# Side-chain swaps in a minibinder for [ribosomal protein bS18]-alanine N-acetyltransferase

The target is a bacterial [ribosomal protein bS18]-alanine N-acetyltransferase.

Target sequence: MIEILPFQSSDLEAVLDIEHQVYALPWSRASYEDLLVQDSIQMWAAKKNGRLVGYMLSQLGGDDAELHTIAVSPDMQGQGIGRMLMQHFFADAMKRRLNSLFLQVRLSNERALALYRSFGFEVVGLRKRYYSDNHEDAFVMRCSLTQD

Starting binder sequence: QNWARVDPAHLEEPRKGPFKGVRDAAREFEEEQKASGLPLEEFREQFVKKALEKYGELAKTDPAYQ

The predicted pose of the binder on its target:
């Protein structure tokens, strides 16, 4: 059974392990620690039988939130864990009565783009040369929570 | 496969004003859409198509994409 739980400081080592497996440009421990002291930061863990198998981190700002990162352990991908994390993100945003959700994604990532559109995200901007590894642009995507 | 991600080089942006880069990009998109005179969905389709065409050209000629 997969549970979505609030992040605990004891989870950080497992997060960093997944981080280095999933991202070409991993965040450092110091970056996570700097973010997690901010009241605007929300972080959730996906756990299977006590094992951390995924995570997400978002930031509140005004009436909006931005999803800064989401990841699933490579050996647990394809089991709907990423969708469970996204559903939790939406549920929390609705509870907080937020207006919009934002994210940034590589324009080359066709599967991620399709997934986010399935949650109601739409492209609303472009950040030129955003990614520091290859200077690829990022799409900015937005999902409105106030439209009927 | 990677999901949504803030690049590590941009993690200082939240300290200078949360969402500033994201909000600036969205404002520019809205201004361009208004100036185009096109309906929003038609403008978005053209905007996305143009960005992907630029990427396609870079993928053929830029070593960083190979």
């Amino acid at each position: 059974m997969i549970e979505i739980l609030p992040f605990q400081s004891s989870d950080l080592e497992a997060v960093l392990d997944i981080e280095h497996q999933v991202y070409a440009l991993p965040w450092s421990r110091a970056s996570y620690e700097d973010l997690l002291v901010q009241d605007s930061i929300q972080m959730w863990a996906a756990k299977k039988n006590g094992r951390l198998v995924g995570y997400m981190l978002s930031q509140l700002g005004g009436d909006d939130a931005e999803l800064h990162t989401i990841a699933v352990s490579p050996d647990m991908q394809g089991q709907g864990i990423g969708r469970m994390l996204m559903q939790h993100f939406f549920a929390d945003a609705m509870k907080r009565r937020l207006n919009s959700l934002f994210l940034q994604v590589r324009l080359s990532n066709e599967r991620a783009l399709a997934l986010y559109r399935s949650f109601g995200f739409e492209v609303v901007g472009l950040r030129k040369r955003y990614y520091s590894d290859n200077h690829e642009d990022a799409f900015v995507m937005r999902c409105s929570l106030t439209q009927d | 496969q990677n999901w949504a991600r803030v690049d590590p080089a941009h993690l200082e942006e939240p300290r200078k004003g949360p969402f500033k880069g994201v909000r600036d990009a969205a404002r520019e998109f809205e201004e361009e859409q208004k100036a185009s005179g096109l309906p929003l969905e038609e403008f978005r389709e053209q905007f996305v198509k143009k960005a992907l065409e630029k990427y396609g050209e870079l993928a053929k000629t830029d070593p960083a994409y190979q």

Every structure and binding effect described here is predicted rather than measured.

## Step 1: Q1L and Y65Q

Swapping Q1L and Y65Q into the starting binder, our first template, leaves predicted affinity about the same. Leu1 rests against target Arg111, which glutamine only grazed, while Gln65 loses the tyrosine's packing against target Glu136. The effects may cancel, or both may be small. The template stays.

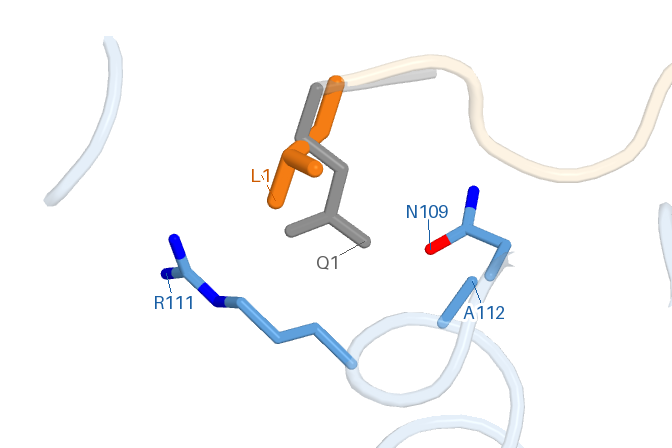
Q1L, with the old side chain in gray, the new one in orange, and target Asn109, Arg111 and Ala112 in blue. The close-ups each come from a single predicted structure, whose polar contacts are dashed; some don't hold up in repeat predictions, and the text doesn't count them.

## Step 2: Q1R and R44K

With Q1R and R44K, predicted binding is weaker, so neither is kept. Arg1 hardly reaches the target. In the binder's third helix, Arg44 lay against target Glu122 and Val123 and hydrogen-bonded to the Val123 backbone. Lysine trades these contacts for a salt bridge to Glu122, which suggests that charge alone cannot replace arginine's broad guanidinium group. Binder Asp7 also loses its backbone hydrogen bond to target Tyr130.

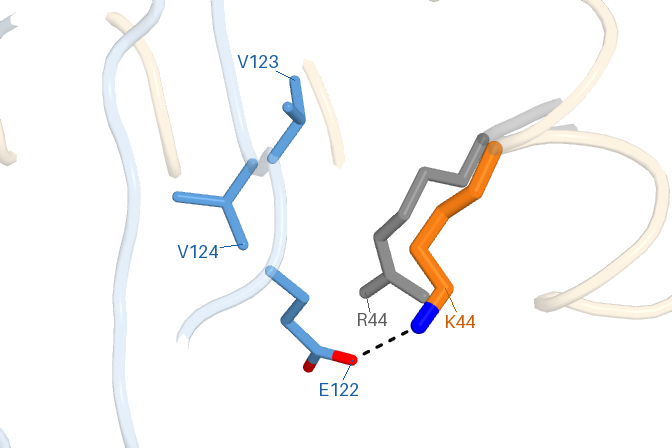
R44K beside target Glu122, Val123 and Val124.

## Step 3: Q1R and V22I

Pairing Q1R with V22I gives a tie in the prediction, and the template stands. In the second helix, the larger Ile22 adds target Glu66 and Val140 to valine's partners, Phe102 and Gln104, but binder Arg23 loses its hydrogen bond to target Gly61. Arg1 again makes little contact, and its tolerance here points toward R44K as the likelier problem in step 2.

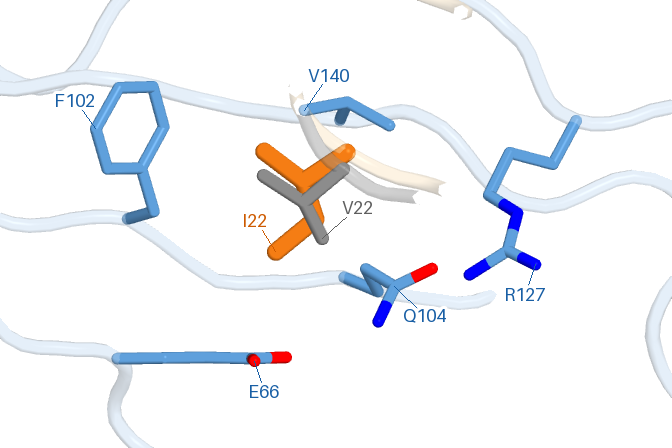
V22I among target Glu66, Phe102, Gln104 and Val140.

## Step 4: P8R and H10M

The P8R and H10M variant performs like the template in silico and is set aside. In the binder's N-terminal loop, Arg8 keeps proline's contact with target Trp27 but not with Leu25. Met10 hydrogen-bonds to target Tyr130 through its backbone, without histidine's packing. Binder Ala4, Val6 and Asp7 also shed interactions, so the contacts do not explain the tie.

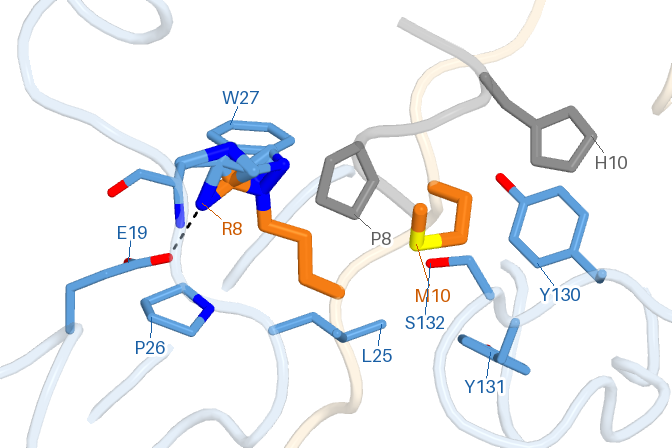
P8R and H10M near target Leu25, Trp27 and Tyr130, with the old binder overlaid on the new pose.

## Step 5: V6Y and R15K

Predicted affinity holds steady with V6Y and R15K, and the template is unchanged. Tyr6 retains the loop's backbone hydrogen bonds to target Trp27 and His68, and its ring extends to Glu66. In the first helix, Lys15 forms a salt bridge with target Asp34, which arginine only brushed. Binder Pro14 gains contacts too, yet the fuller interface brings no clear advantage.

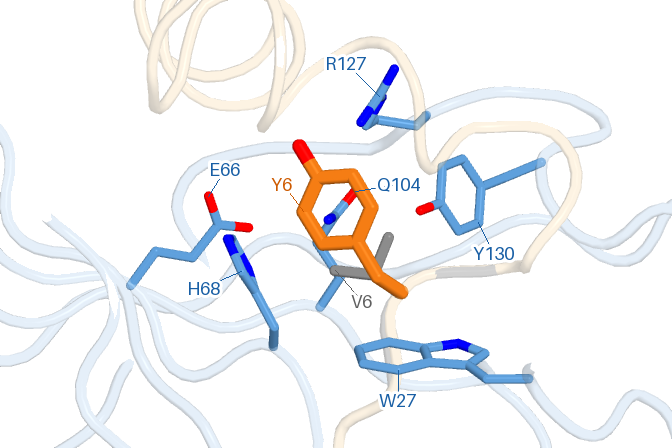
V6Y beside target Trp27, Glu66 and His68.

## Step 6: V6M and D7E

V6M and D7E make no real difference to predicted binding and are dropped. Met6 preserves valine's contacts, plausibly because the hydrogen bonds here use the main chain. Glu7 still lies against target Tyr130 and Tyr131 and bonds to the Ser132 side chain, but it lacks the shorter aspartate's bond to the Ser132 backbone.

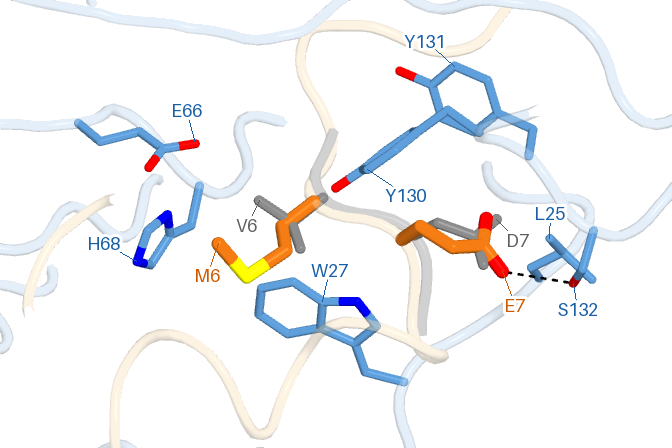
V6M and D7E with target Trp27, His68, Tyr130, Tyr131 and Ser132.

## Step 7: H10K and L52M

The prediction puts H10K with L52M level with the template, which remains in place. Lys10 reproduces histidine's packing and hydrogen bond with target Tyr130. In the third helix, Met52 covers target Leu107 and Phe139 as leucine did, a natural fit for a nonpolar side chain of similar size.

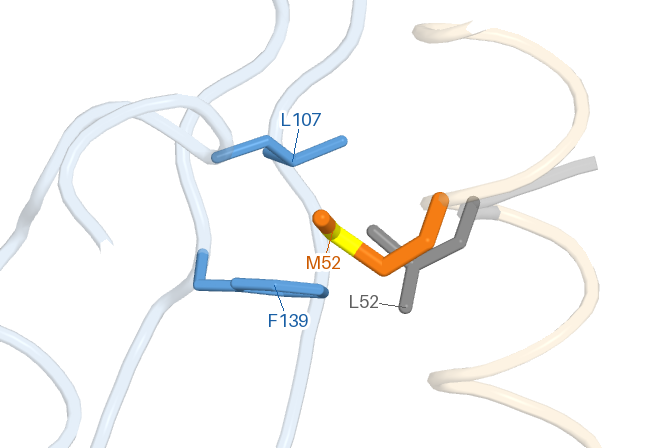
L52M against target Leu107 and Phe139.

## Step 8: R5S and P8M

R5S with P8M comes out about even in the prediction and is not adopted. Binder Arg5 had a salt bridge to target Glu19, packing against Tyr23 and Trp27, and a web of hydrogen bonds. Now the binder shifts: Ser5 only skims the target, and Met8 meets target Ile70, whereas proline met Leu25 and Trp27. The tie thus compares different poses and says little about Arg5's worth in the original one.

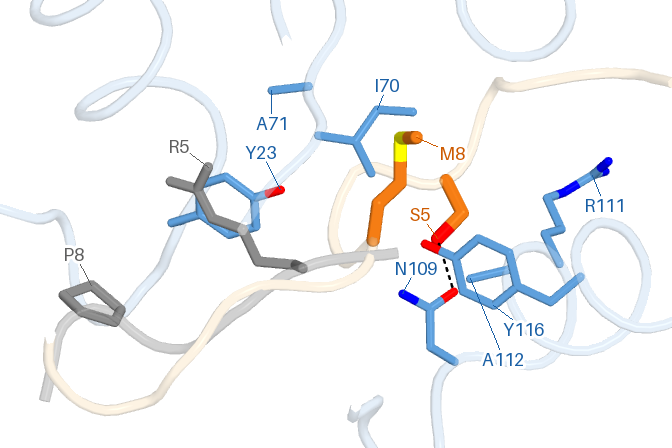
R5S and P8M near target Ile70, Asn109 and Arg111, with the old binder overlaid on the new pose.

## Step 9: R15K and F19L

With R15K and F19L, predicted affinity rises, and this design becomes the template. Lys15 again pairs with target Asp34. In the loop before the second helix, Leu19 keeps phenylalanine's contacts with target Asp64, Ala65 and Glu66 but releases Gln59 and Gly61. Binder Pro18, Val22 and Ala25 now reach target Gln59, Glu66 and Val140, respectively. The smaller leucine may let its neighbors settle closer. R15K brought no gain alongside V6Y, which hints at a role for F19L, though neither swap is tested alone.

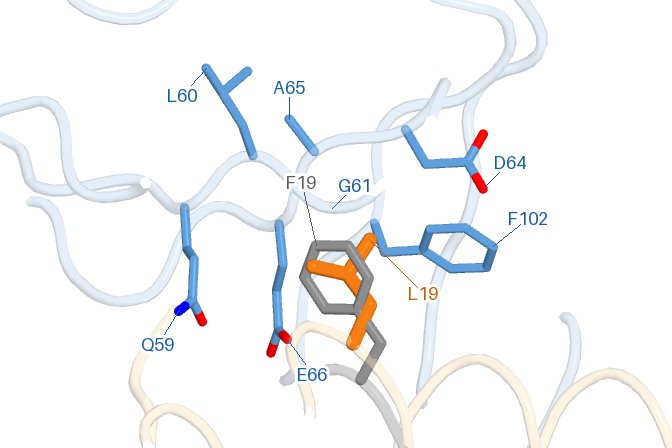
F19L beside target Gln59, Gly61, Asp64, Ala65 and Glu66.

## Step 10: L52M and K54N

On the new template, L52M and K54N leave predicted binding much as it was, and neither is retained. Met52 again stands in for leucine. Nearby, neutral Asn54 gives up lysine's salt bridge to target Asp137, while binder Ala51 picks up target Leu126. That charge pair appears dispensable in this setting.

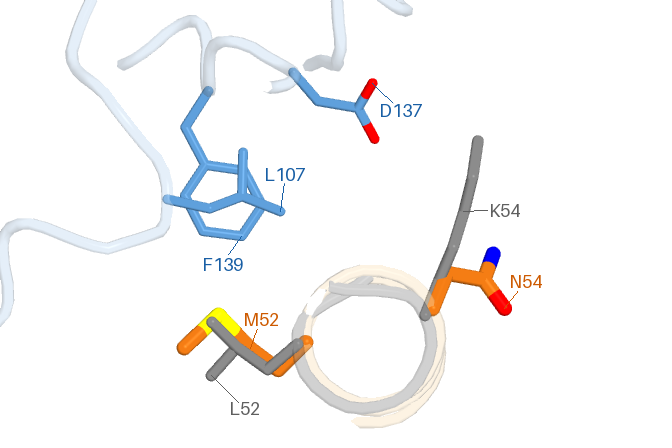
L52M and K54N with target Leu107, Asp137 and Phe139.

## Step 11: L11I and K15V

L11I and K15V, both in the first helix, match the template in silico without replacing it. Ile11 keeps leucine's contact with target Trp27 and adds Leu35. Short, uncharged Val15 cannot form the salt bridge to target Asp34. Either the extra nonpolar contact compensates, or the bridge contributes little.

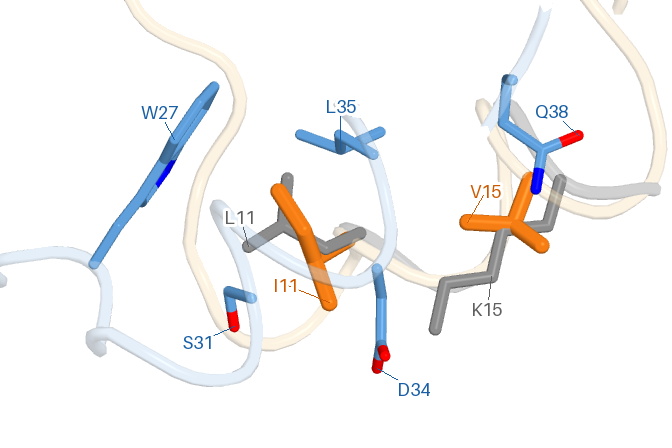
L11I and K15V near target Trp27, Asp34 and Leu35.

## Step 12: N2K and L52F

After N2K and L52F, predicted affinity is essentially unchanged, so the template stays. Lys2 keeps the backbone hydrogen bond to target Asn109 but brings a positive charge near Arg106. Phe52 stays on target Phe139 and exchanges Leu107 for Leu113, suggesting that this nonpolar patch accepts several shapes.

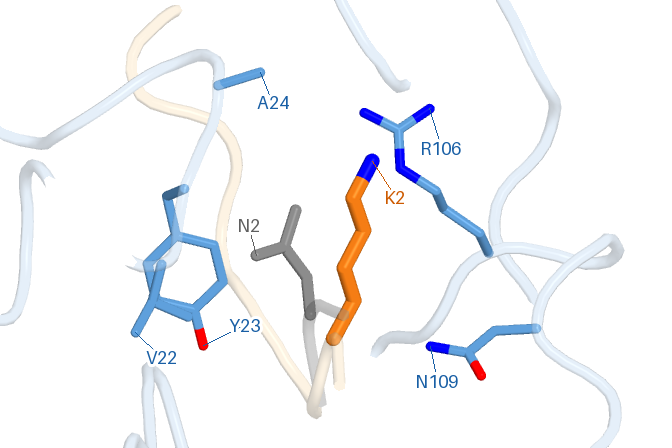
N2K near target Tyr23, Arg106 and Asn109.

## Step 13: W3G and P14I

The design with W3G and P14I comes out ahead in the prediction and becomes the template. Trp3 packed against target Ile70, Gly82 and Leu115, whereas glycine makes only glancing contact. In the first helix, Ile14 keeps the backbone hydrogen bond to target Gln59 and adds packing against Leu35 and His68. Binder Arg5 and Lys15 also gain packing, on target Tyr131 and Leu35 respectively. Isoleucine may supply useful nonpolar surface, and glycine may let the loop relax, but their contributions cannot be separated.

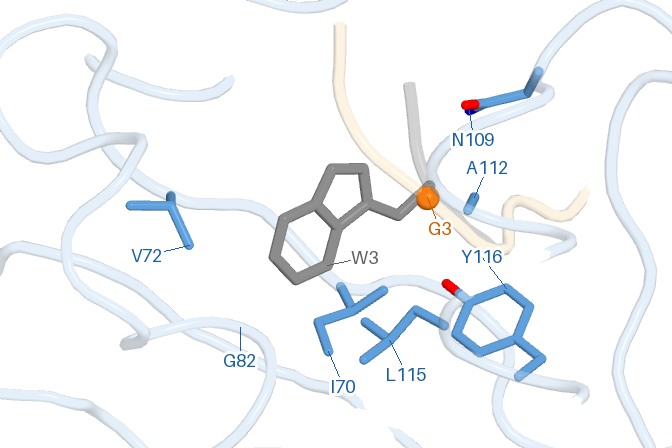
W3G among target Ile70, Gly82, Leu115 and Tyr116.

## Step 14: F47Y and Y55E

F47Y and Y55E produce no clear change in predicted binding and are left behind. In the third helix, Tyr47 preserves the ring's packing on target Val123, Gly125 and Leu126 and adds a hydrogen bond to the Leu126 backbone. Glu55 touches target Leu107 instead of Ser108 and Glu136, and its negative charge sits near Glu136. Repulsion could offset the new bond.

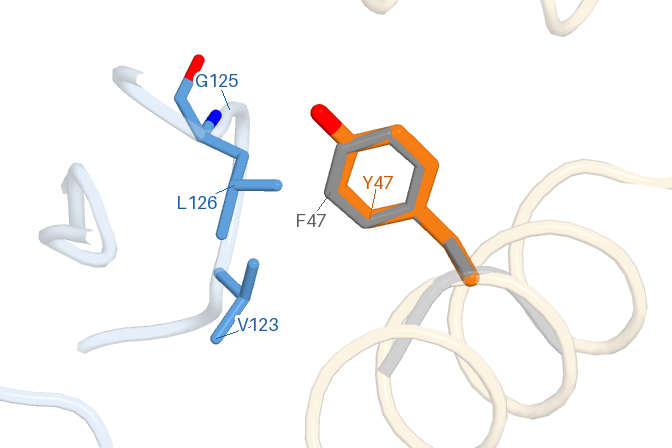
F47Y against target Val123, Gly125 and Leu126.

## Step 15: Q1L and R5H

The prediction cannot separate Q1L with R5H from the template, which is kept. Leu1, like glutamine, only brushes the surface. His5 replaces arginine's salt bridge to target Glu19 with a hydrogen bond and still contacts Tyr23, Leu25, Trp27 and Thr69, although it loses Gln104 and Tyr131. New backbone hydrogen bonds from binder Gly3 and Ala4 to target Tyr23 may make up the difference.

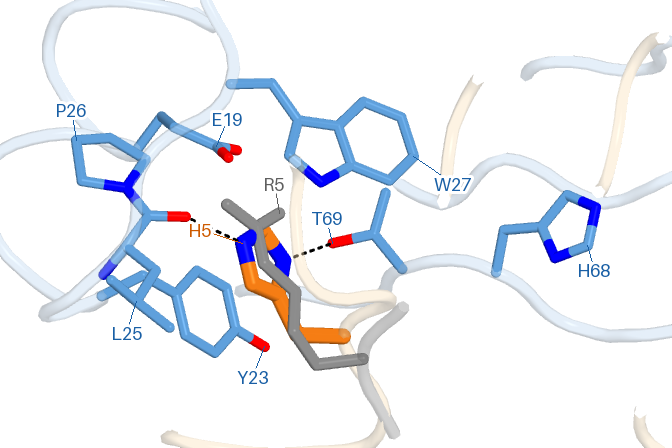
R5H among target Glu19, Tyr23, Trp27 and Thr69.

## Step 16: G3F and R44V

Carrying G3F and R44V, the binder underperforms in silico, and both swaps are discarded. Phe3 restores packing against target Ile70, but binder Arg5 loses its packing on target Tyr131. Val44 scarcely reaches target Val123, forfeiting arginine's packing and hydrogen bond. This echoes step 2, although renewed bulk at binder position 3 could also be responsible.

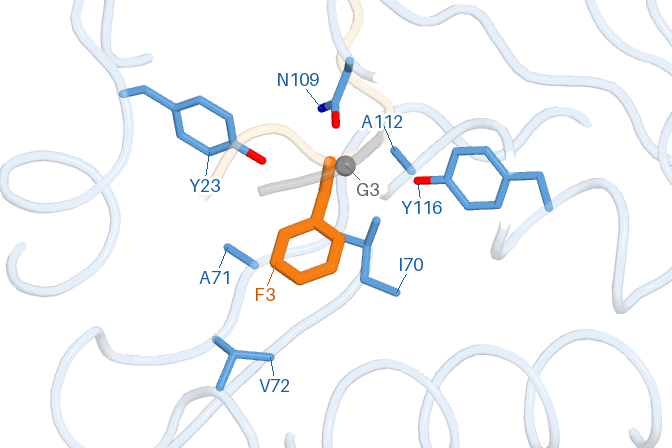
G3F near target Tyr23, Ile70 and Tyr116.

## Step 17: K15L and V48I

With K15L and V48I, predicted affinity stays level, and the template holds. Leu15 loses the salt bridge but still lies against target Asp34 and Leu35 and adds Gln38, again suggesting that charge is optional here. In the third helix, Ile48 covers target Val123 and Phe139 just as valine did.

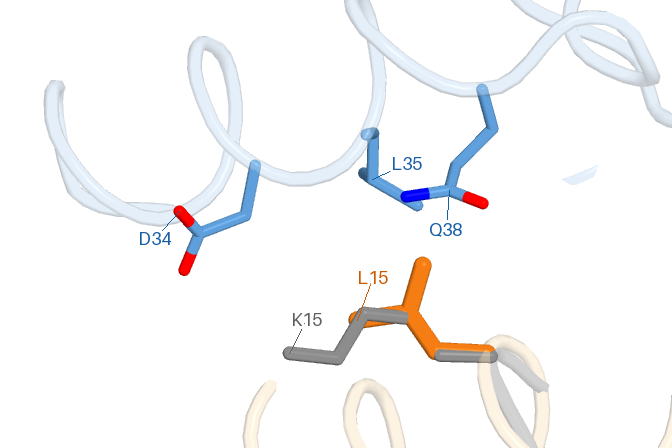
K15L beside target Asp34, Leu35 and Gln38.

## The final design: W3G, P14I, R15K and F19L

The best design is the template from step 13, which carries W3G, P14I, R15K and F19L. Its predicted binding is far stronger than the starting binder's, and its interface is modelled with confidence.

Final binder sequence: QNGARVDPAHLEEIKKGPLKGVRDAAREFEEEQKASGLPLEEFREQFVKKALEKYGELAKTDPAYQ

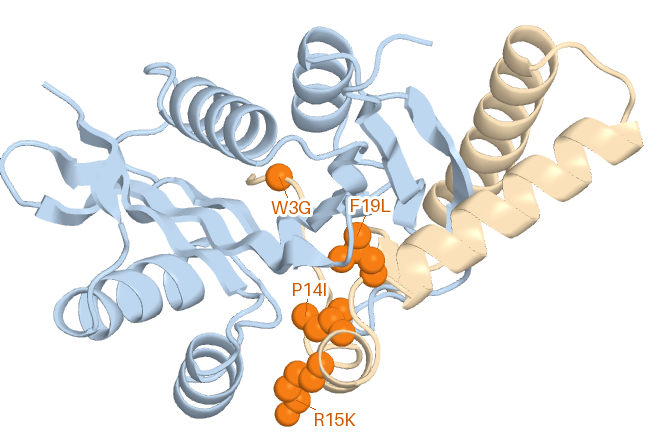
The final complex, with the target in pale blue, the binder in pale orange and the side chains changed from the start as orange spheres.

## What this target wants from a binder

The predictions favor an N-terminal loop held by backbone hydrogen bonds from binder positions 4 to 7. Binder Arg5 sits among target Glu19, Tyr23 and Trp27, where histidine, another flat hydrogen-bond donor, is also tolerated. Glycine at binder position 3 is favored in combination with isoleucine at 14, whose nonpolar side chain covers target Leu35 and His68. Leucine at binder position 19 is favored together with lysine at 15, although nonpolar residues can also serve at 15.

Further along, the modelled interface rests on nonpolar binder side chains: valine or isoleucine at 22 and 48, an aromatic ring at 47, and leucine, methionine or phenylalanine at 52. Together they cover target Phe102, Val123, Leu126 and Phe139.

The predictions argue against replacing binder Arg44, which grips the target's Val123 backbone: both designs without it fall behind, though each carries a second swap. Returning a large ring to position 3 also deserves caution. Finally, an added contact or salt bridge is insufficient reason to keep a swap, since many leave predicted affinity unchanged.